Designing a nanobody against the phage PhiH1 repressor

The target was the phage PhiH1 repressor protein from Halobacteria: MVPADPSILEFLHSARDPYGDPAILSPSTVSKNVPFGADHVGTRLREDLQDNGLVEQTERGYYRLTPMGDRLMSGEIRPDELSDG

The starting nanobody, numbered sequentially along its chain, was: QVQLQQSGGGLVQAGGSLRLSCAASGRTFSLFFIGWFRQAPGKEREFVGGINLVSGSTTYADSVRGRFTISRDDAKATVYLQMNSLKPEDTAVYYCATVGLRSRGSPNGVYYIWGQGTQVTVSS

Backbone model:
Amino acid sequence: MVPADPSILEFLHSARDPYGDPAILSPSTVSKNVPFGADHVGTRLREDLQDNGLVEQTERGYYRLTPMGDRLMSGEIRPDELSDG
Amino acid sequence: QVQLQQSGGGLVQAGGSLRLSCAASGRTFSLFFIGWFRQAPGKEREFVGGINLVSGSTTYADSVRGRFTISRDDAKATVYLQMNSLKPEDTAVYYCATVGLRSRGSPNGVYYIWGQGTQVTVSS
């Protein structure tokens, strides 16, 4: 986890489509709204955030929060949804 | 990475109040969530409430809504659980938790980082 990750996750959490679901966004769009460059944002989305199941790629260059990522940012994660460390 | 140290538990009479503390240390700049959980004897661990540390938004279980309040002090990297109007049913070990991300080359998946737990006992 790096300093960019909380900002990226919260921005993705705040962005909604007309049905209330997480919006589909590019790294370029996310980087306009967080204090990190598009290359760094893109690396975070593609790698650790996706590998940990918090975001998903919907098509090349586009990402959104997964249902798990959305629940996590909403504070709705239950003890049985995550492994113990 | 991040460690959580709890304090503030104890014995209190029904109707009383306690404030629990959850102090984070280590790589605290990456924290985005702190949750409170509790486990009574013979029961499964249950969610009590949580705070999104980026937005400041809080969420509470129905059983504690209106009686418990989560707050934070960013300068101290500490989250508080203010427990008011306590009932014997609130007796439990209380845990705070945050989440960590696994890096490439480790088992994948988000995981909880738990505080050590603190006993709260509410006498009738």
């Amino acid at each position: 986890m790096v300093p960019a990750d909380p900002s990226i996750l919260e921005f993705l959490h705040s962005a909604r489509d007309p049905y209330g679901d997480p919006a589909i966004l590019s790294p370029s769009t996310v980087s306009k709204n967080v204090p990190f460059g598009a290359d760094h944002v893109g690396t975070r989305l593609r790698e650790d955030l996706q590998d940990n199941g918090l975001v998903e790629q919907t098509e090349r260059g586009y990402y959104r929060l997964t249902p798990m990522g959305d629940r996590l940012m909403s504070g709705e994660i239950r003890p049985d949804e995550l492994s113990d460390g | 990475q991040v460690q959580l140290q709890q304090s503030g538990g104890g014995l209190v009479q029904a109707g009383g109040s306690l404030r629990l503390s959850c102090a984070a240390s280590g790589r605290t700049f990456s924290l985005f969530f702190i949750g409170w959980f509790r486990q009574a004897p013979g029961k499964e661990r249950e969610f009590v409430g949580g705070i999104n540390l980026v937005s400041g938004s809080t969420t509470y279980a129905d059983s504690v809504r209106g009686r418990f309040t989560i707050s934070r002090d960013d300068a101290k990297a500490t989250v508080y659980l203010q427990m008011n109007s306590l009932k014997p049913e609130d007796t439990a070990v209380y845990y705070c938790a945050t989440v960590g991300l696994r890096s490439r080359g480790s088992p994948n998946g988000v995981y909880y980082i738990w505080g050590q737990g603190t006993q709260v006992t509410v006498s009738s």

All structures and binding outcomes here were predicted by computer rather than measured.

The first step was Y111R in CDR3, where the binder's Tyr111 rested against the target's terminal Gly85. The variant was predicted to lose affinity and was set aside. Arginine only grazed Gly85, and the binder's Trp114 lost its hydrogen bond to the target's Asp84, suggesting a looser hold on the tail.

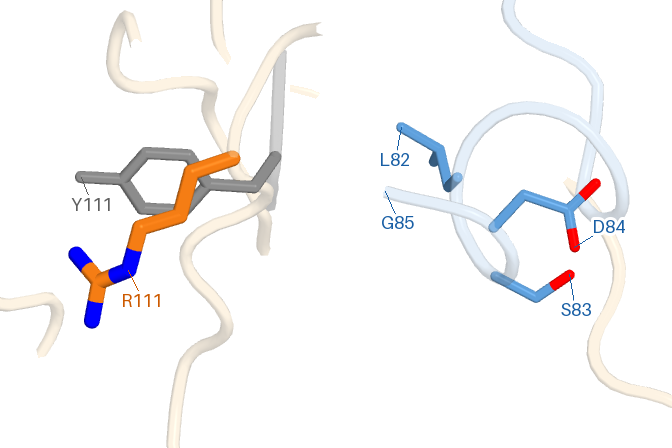
Y111R beside target Leu82 to Gly85, with the old side chain gray, the new one orange and the target's residues blue. In every panel, a dashed line is a polar contact in that particular model; the text follows the consensus of the predictions, so the two can differ.

The next step paired F29M in CDR1 with L101R in CDR3. Phe29 had touched the target's Pro3, and Leu101 its Met1, Asn52 and Leu54. With both swaps, binding was expected to fall far below the baseline, still the starting design. No reliable pose emerged. A charge may have suited Leu101's largely nonpolar surroundings poorly, but the two effects could not be separated.

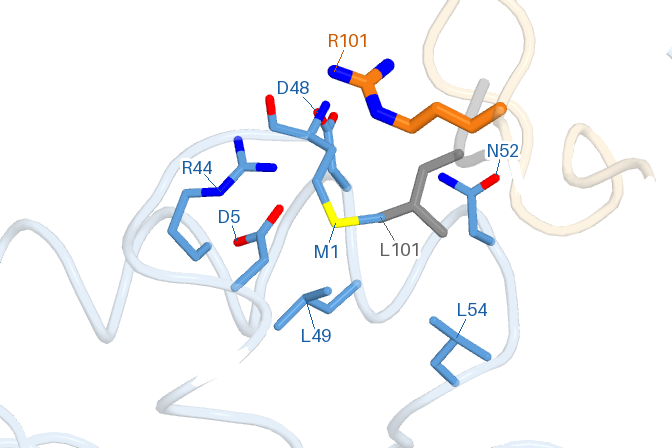
L101R laid onto the earlier pose, near target Met1, Asp48, Asn52 and Leu54.

Y112F removed a hydroxyl in CDR3. Tyr112 had hydrogen-bonded to the backbone of the target's Arg78 and packed against Pro79 and Leu82. In the model, the variant engaged the target more strongly, and it became the baseline. Phenylalanine gave up that bond but kept the packing and backbone bonds to target Ser83 and Gly85, and also reached Ile77. A wholly nonpolar ring probably fitted this hydrophobic patch better.

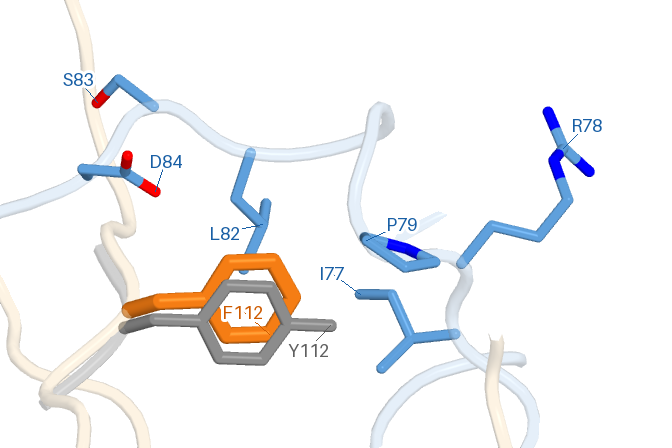
Y112F among target Ile77, Arg78, Pro79 and Leu82.

F112E then replaced the ring lying against the target's Ile77, Pro79 and Leu82. The binding prediction was much weakened, and Phe112 stayed. The complex could not be modelled with confidence. Glutamate is costly to bury, consistent with a patch that prefers nonpolar partners.

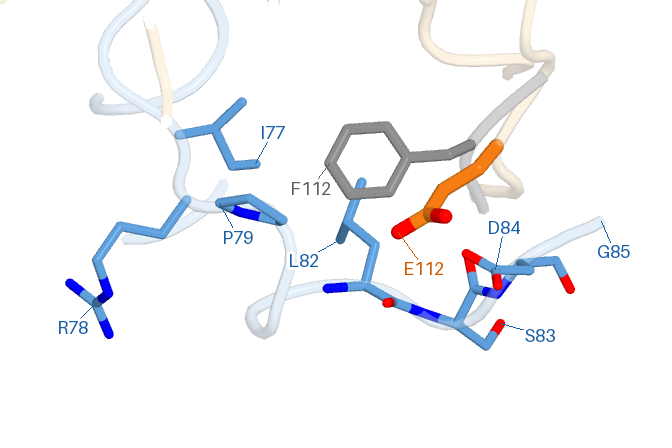
F112E laid onto the earlier pose, beside target Ile77, Pro79 and Leu82.

F29L and V110F came together. Phe29 had contacted the target's Pro3, while Val110 in CDR3 sat among its Asn52, Leu54, Met68 and Leu82. The variant was predicted to lose much of its affinity and was dropped. It had no dependable pose. A ring may have been too large for the valine's space, though this step alone could not show that.

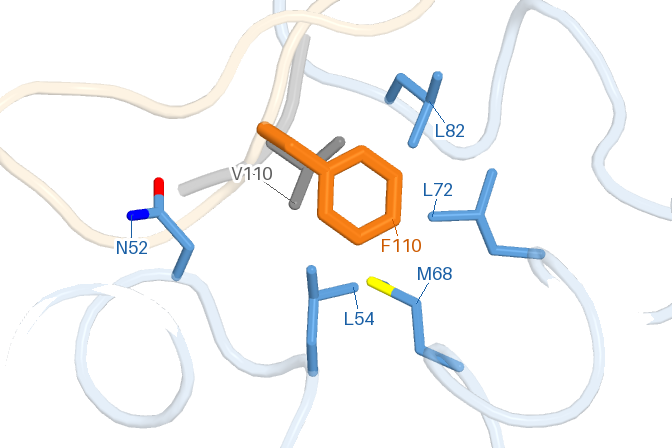
V110F among target Asn52, Leu54, Met68 and Leu82.

Another step combined S30P in CDR1 with Y111R. Ser30 had touched the target's Met1, and Tyr111 its Gly85. Binding was expected to decrease, so neither swap was kept. Proline met target Pro3 and Pro6, the binder's Phe29 left Pro3, and arginine found no stable partner. Either swap could have been responsible.

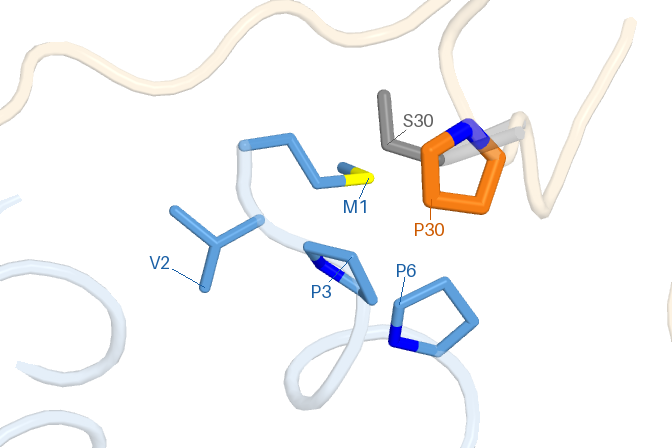
S30P near target Met1, Val2, Pro3 and Pro6.

F32N altered a CDR1 ring surrounded by the target's Met1, Pro6, Leu9, Leu72 and Met73. The modelled variant engaged the target far less strongly than the baseline and was discarded. Asparagine made no lasting contact, and the binder's Val54 came away from target Pro6. A small polar amide was probably a poor partner for this hydrophobic cluster.

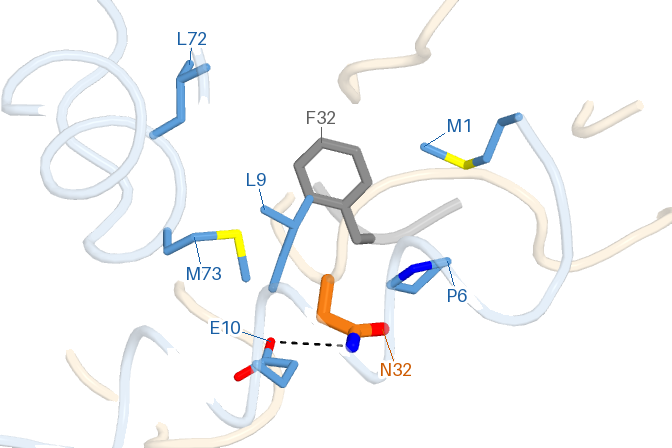
F32N facing target Met1, Pro6, Leu9, Leu72 and Met73.

F29L was then tested alone, replacing the ring against the target's Pro3. Predicted binding was about unchanged, and the baseline stood. Leucine only brushed target Pro3 and Pro6, so the ring seemed dispensable. This pointed to V110F as the likely cause of the earlier pair's large loss.

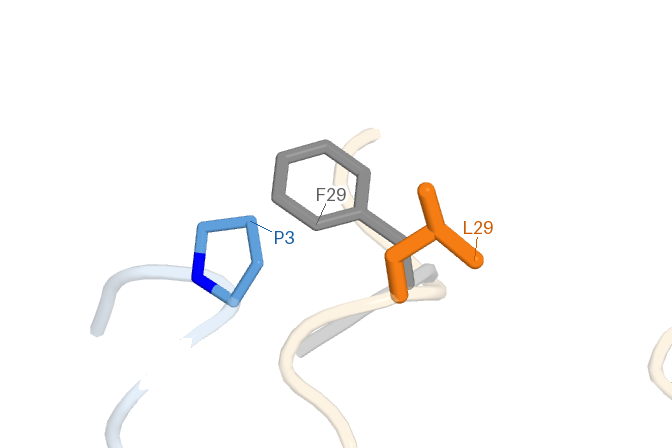
F29L beside target Pro3.

N52S in CDR2 was paired with Y111R. The binder's Asn52 had hydrogen-bonded to the target's Glu10 and Met73 backbone, while Tyr111 lay against Gly85. The variant was predicted to gain affinity, and both swaps entered the baseline. Serine gave up those bonds and packed against Met73, and arginine bonded to the backbone of the target's own Asn52. The binder's Phe33 and Phe47 also reached target Glu76 and Ile77, respectively. Y111R's earlier showings hinted that serine helped, but N52S was never tested alone.

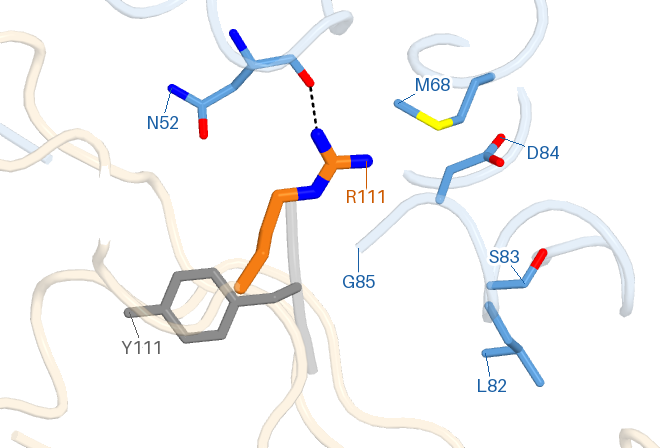
Y111R near target Asn52, Met68 and Leu82 to Gly85.

R104S shortened a CDR3 residue that formed salt bridges with the target's Glu47 and Asp51. With this swap, binding was expected to drop sharply, so Arg104 stayed. Serine hydrogen-bonded to Glu47 and kept a backbone bond to Asp48, but the salt bridges vanished. This acidic helix apparently favored a long, positive side chain.

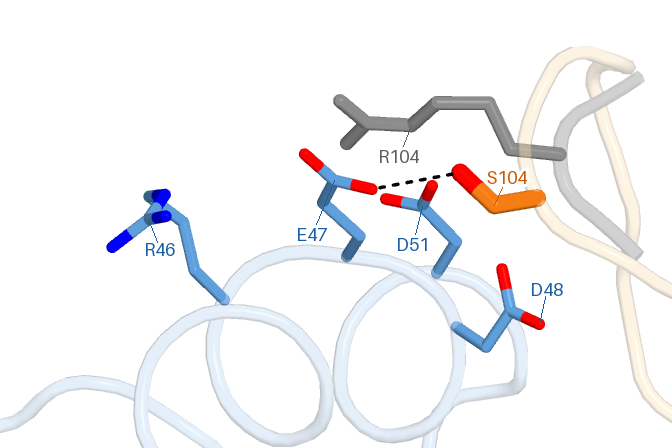
R104S facing target Glu47, Asp48 and Asp51.

G100E added a side chain in CDR3, where Gly100 had only skimmed the target's Asn52. The variant was computed to engage the target less strongly and was not kept. Glutamate made no more contact than glycine had, and the binder's Arg104 lost its salt bridge to target Asp51. The added charge or reduced flexibility may have disturbed the loop.

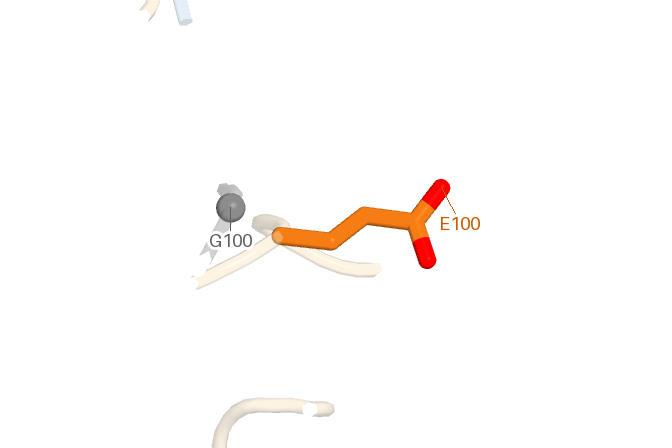
G100E, with no target residue close enough to be drawn.

V99I and L101R changed CDR3 together. Val99 had lightly touched the target's Leu72 and Ile77, and Leu101 lay against its Met1, Asp48 and Asn52. The binding prediction weakened, leaving the baseline in place. Isoleucine packed against target Asn52, Leu54 and Leu72, and arginine formed salt bridges with Asp48 and Asp51. However, the pose shifted, pulling the binder's Phe32 off target Leu72 and its Phe33 and Phe47 off Glu76. Those losses may have outweighed the attractive new contacts.

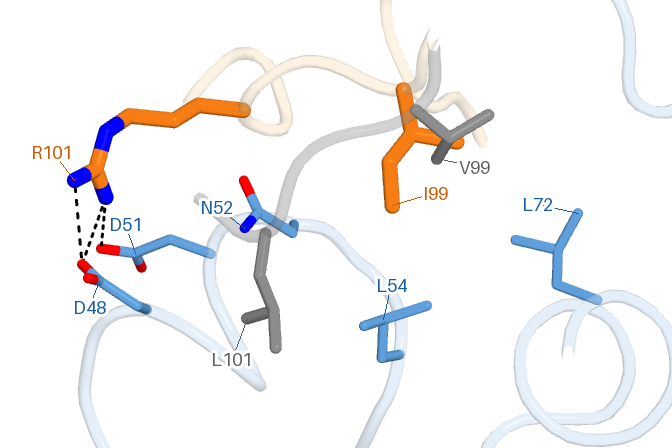
L101R and V99I near target Asp48, Asp51, Asn52, Leu54 and Leu72, with the old binder laid onto the new pose.

S55R replaced a CDR2 serine hydrogen-bonded to the backbone of the target's Met73. The variant was predicted to suffer a large loss of affinity, and Ser55 was retained. Arginine lost the bond and made only glancing contact with target Glu10, His13 and Ser14. It was probably too long to serve where a short hydroxyl had fitted.

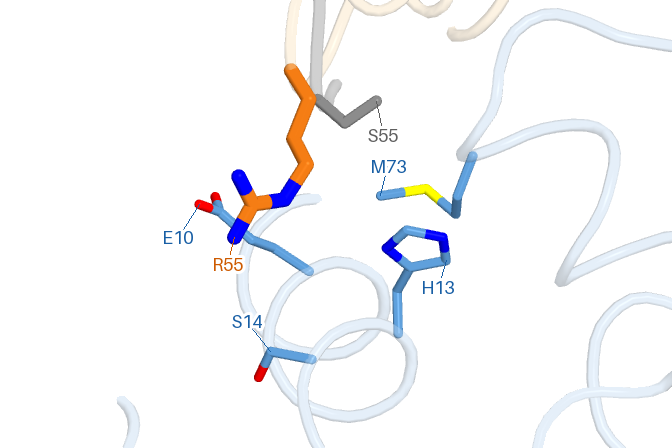
S55R near target Glu10, His13, Ser14 and Met73.

G50D changed a CDR2 glycine whose backbone bonded to that of the target's Gly75. Binding was expected to decrease greatly, and the swap was rejected. No trustworthy pose was found. The close approach of the backbones likely left little room for a side chain, especially a negative one near target Glu76.

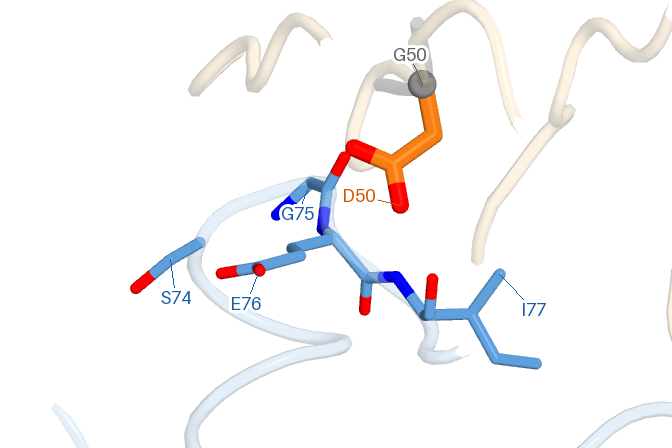
G50D laid onto the earlier pose, beside target Ser74 to Ile77.

F32L revisited the CDR1 ring, which by now touched the target's Met1, Leu54 and Leu72. In the prediction, this variant engaged the target more strongly, and it became the baseline. Leucine touched only Met1, while the binder's Phe37 traded target Ile77 for Pro79. These contacts did not explain the gain. Unlike asparagine, leucine kept the position hydrophobic, and its smaller size may have eased the fit.

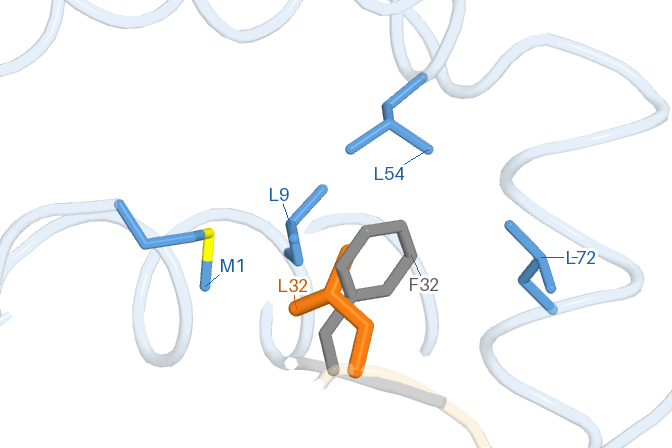
F32L among target Met1, Leu9, Leu54 and Leu72.

S30N and I34M were combined in CDR1. Ser30 had rested against the target's Met1, and Ile34 had no persistent target contact. Predicted binding stayed about level, so the baseline was unchanged. Asparagine still touched Met1 and methionine stayed out of the interface, which probably explained the small effect.

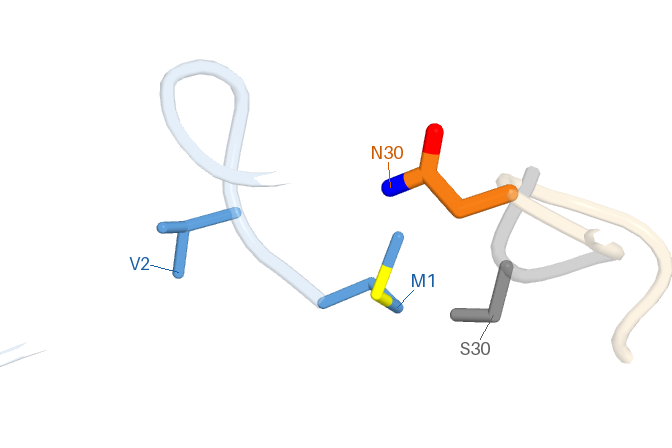
S30N beside target Met1 and Val2.

The best design carried F32L, N52S, Y111R and Y112F. It had a confidently modelled interface and was predicted to bind far better than the start: QVQLQQSGGGLVQAGGSLRLSCAASGRTFSLLFIGWFRQAPGKEREFVGGISLVSGSTTYADSVRGRFTISRDDAKATVYLQMNSLKPEDTAVYYCATVGLRSRGSPNGVRFIWGQGTQVTVSS

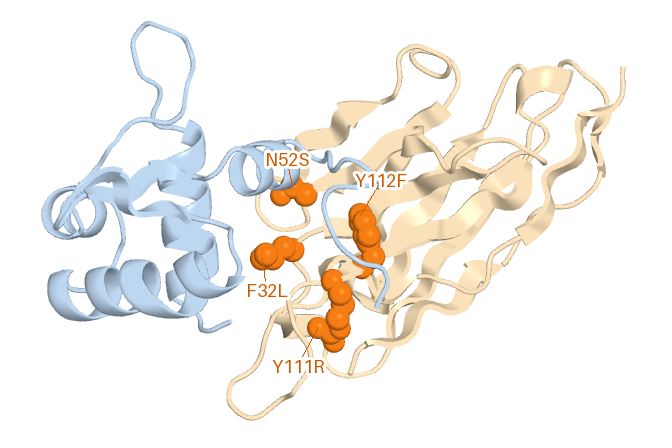
The final complex, with the target pale blue, the binder pale orange and the changed side chains as orange spheres.

Overall, the predictions favored nonpolar side chains against the target's hydrophobic patches. Binder position 112 did best with phenylalanine against Ile77, Pro79 and Leu82, and position 32 with leucine beside Met1. Val110 and Leu101 were best left as compact hydrophobic residues near the target's Asn52, while position 29 tolerated leucine in place of its ring.

In CDR2, the predictions favored small residues along the target's Met73 to Gly75, namely Gly50, Ser55 and Ser52, the last supported only in company with Arg111. They also favored keeping Arg104, which had faced the acidic Glu47 and Asp51, although its salt bridges were not evident in the final model. The changes to avoid were acidic residues at binder positions 50, 100 and 112, a small polar residue at 32, arginine at 55 and probably at 101, and probably a bulky ring at 110.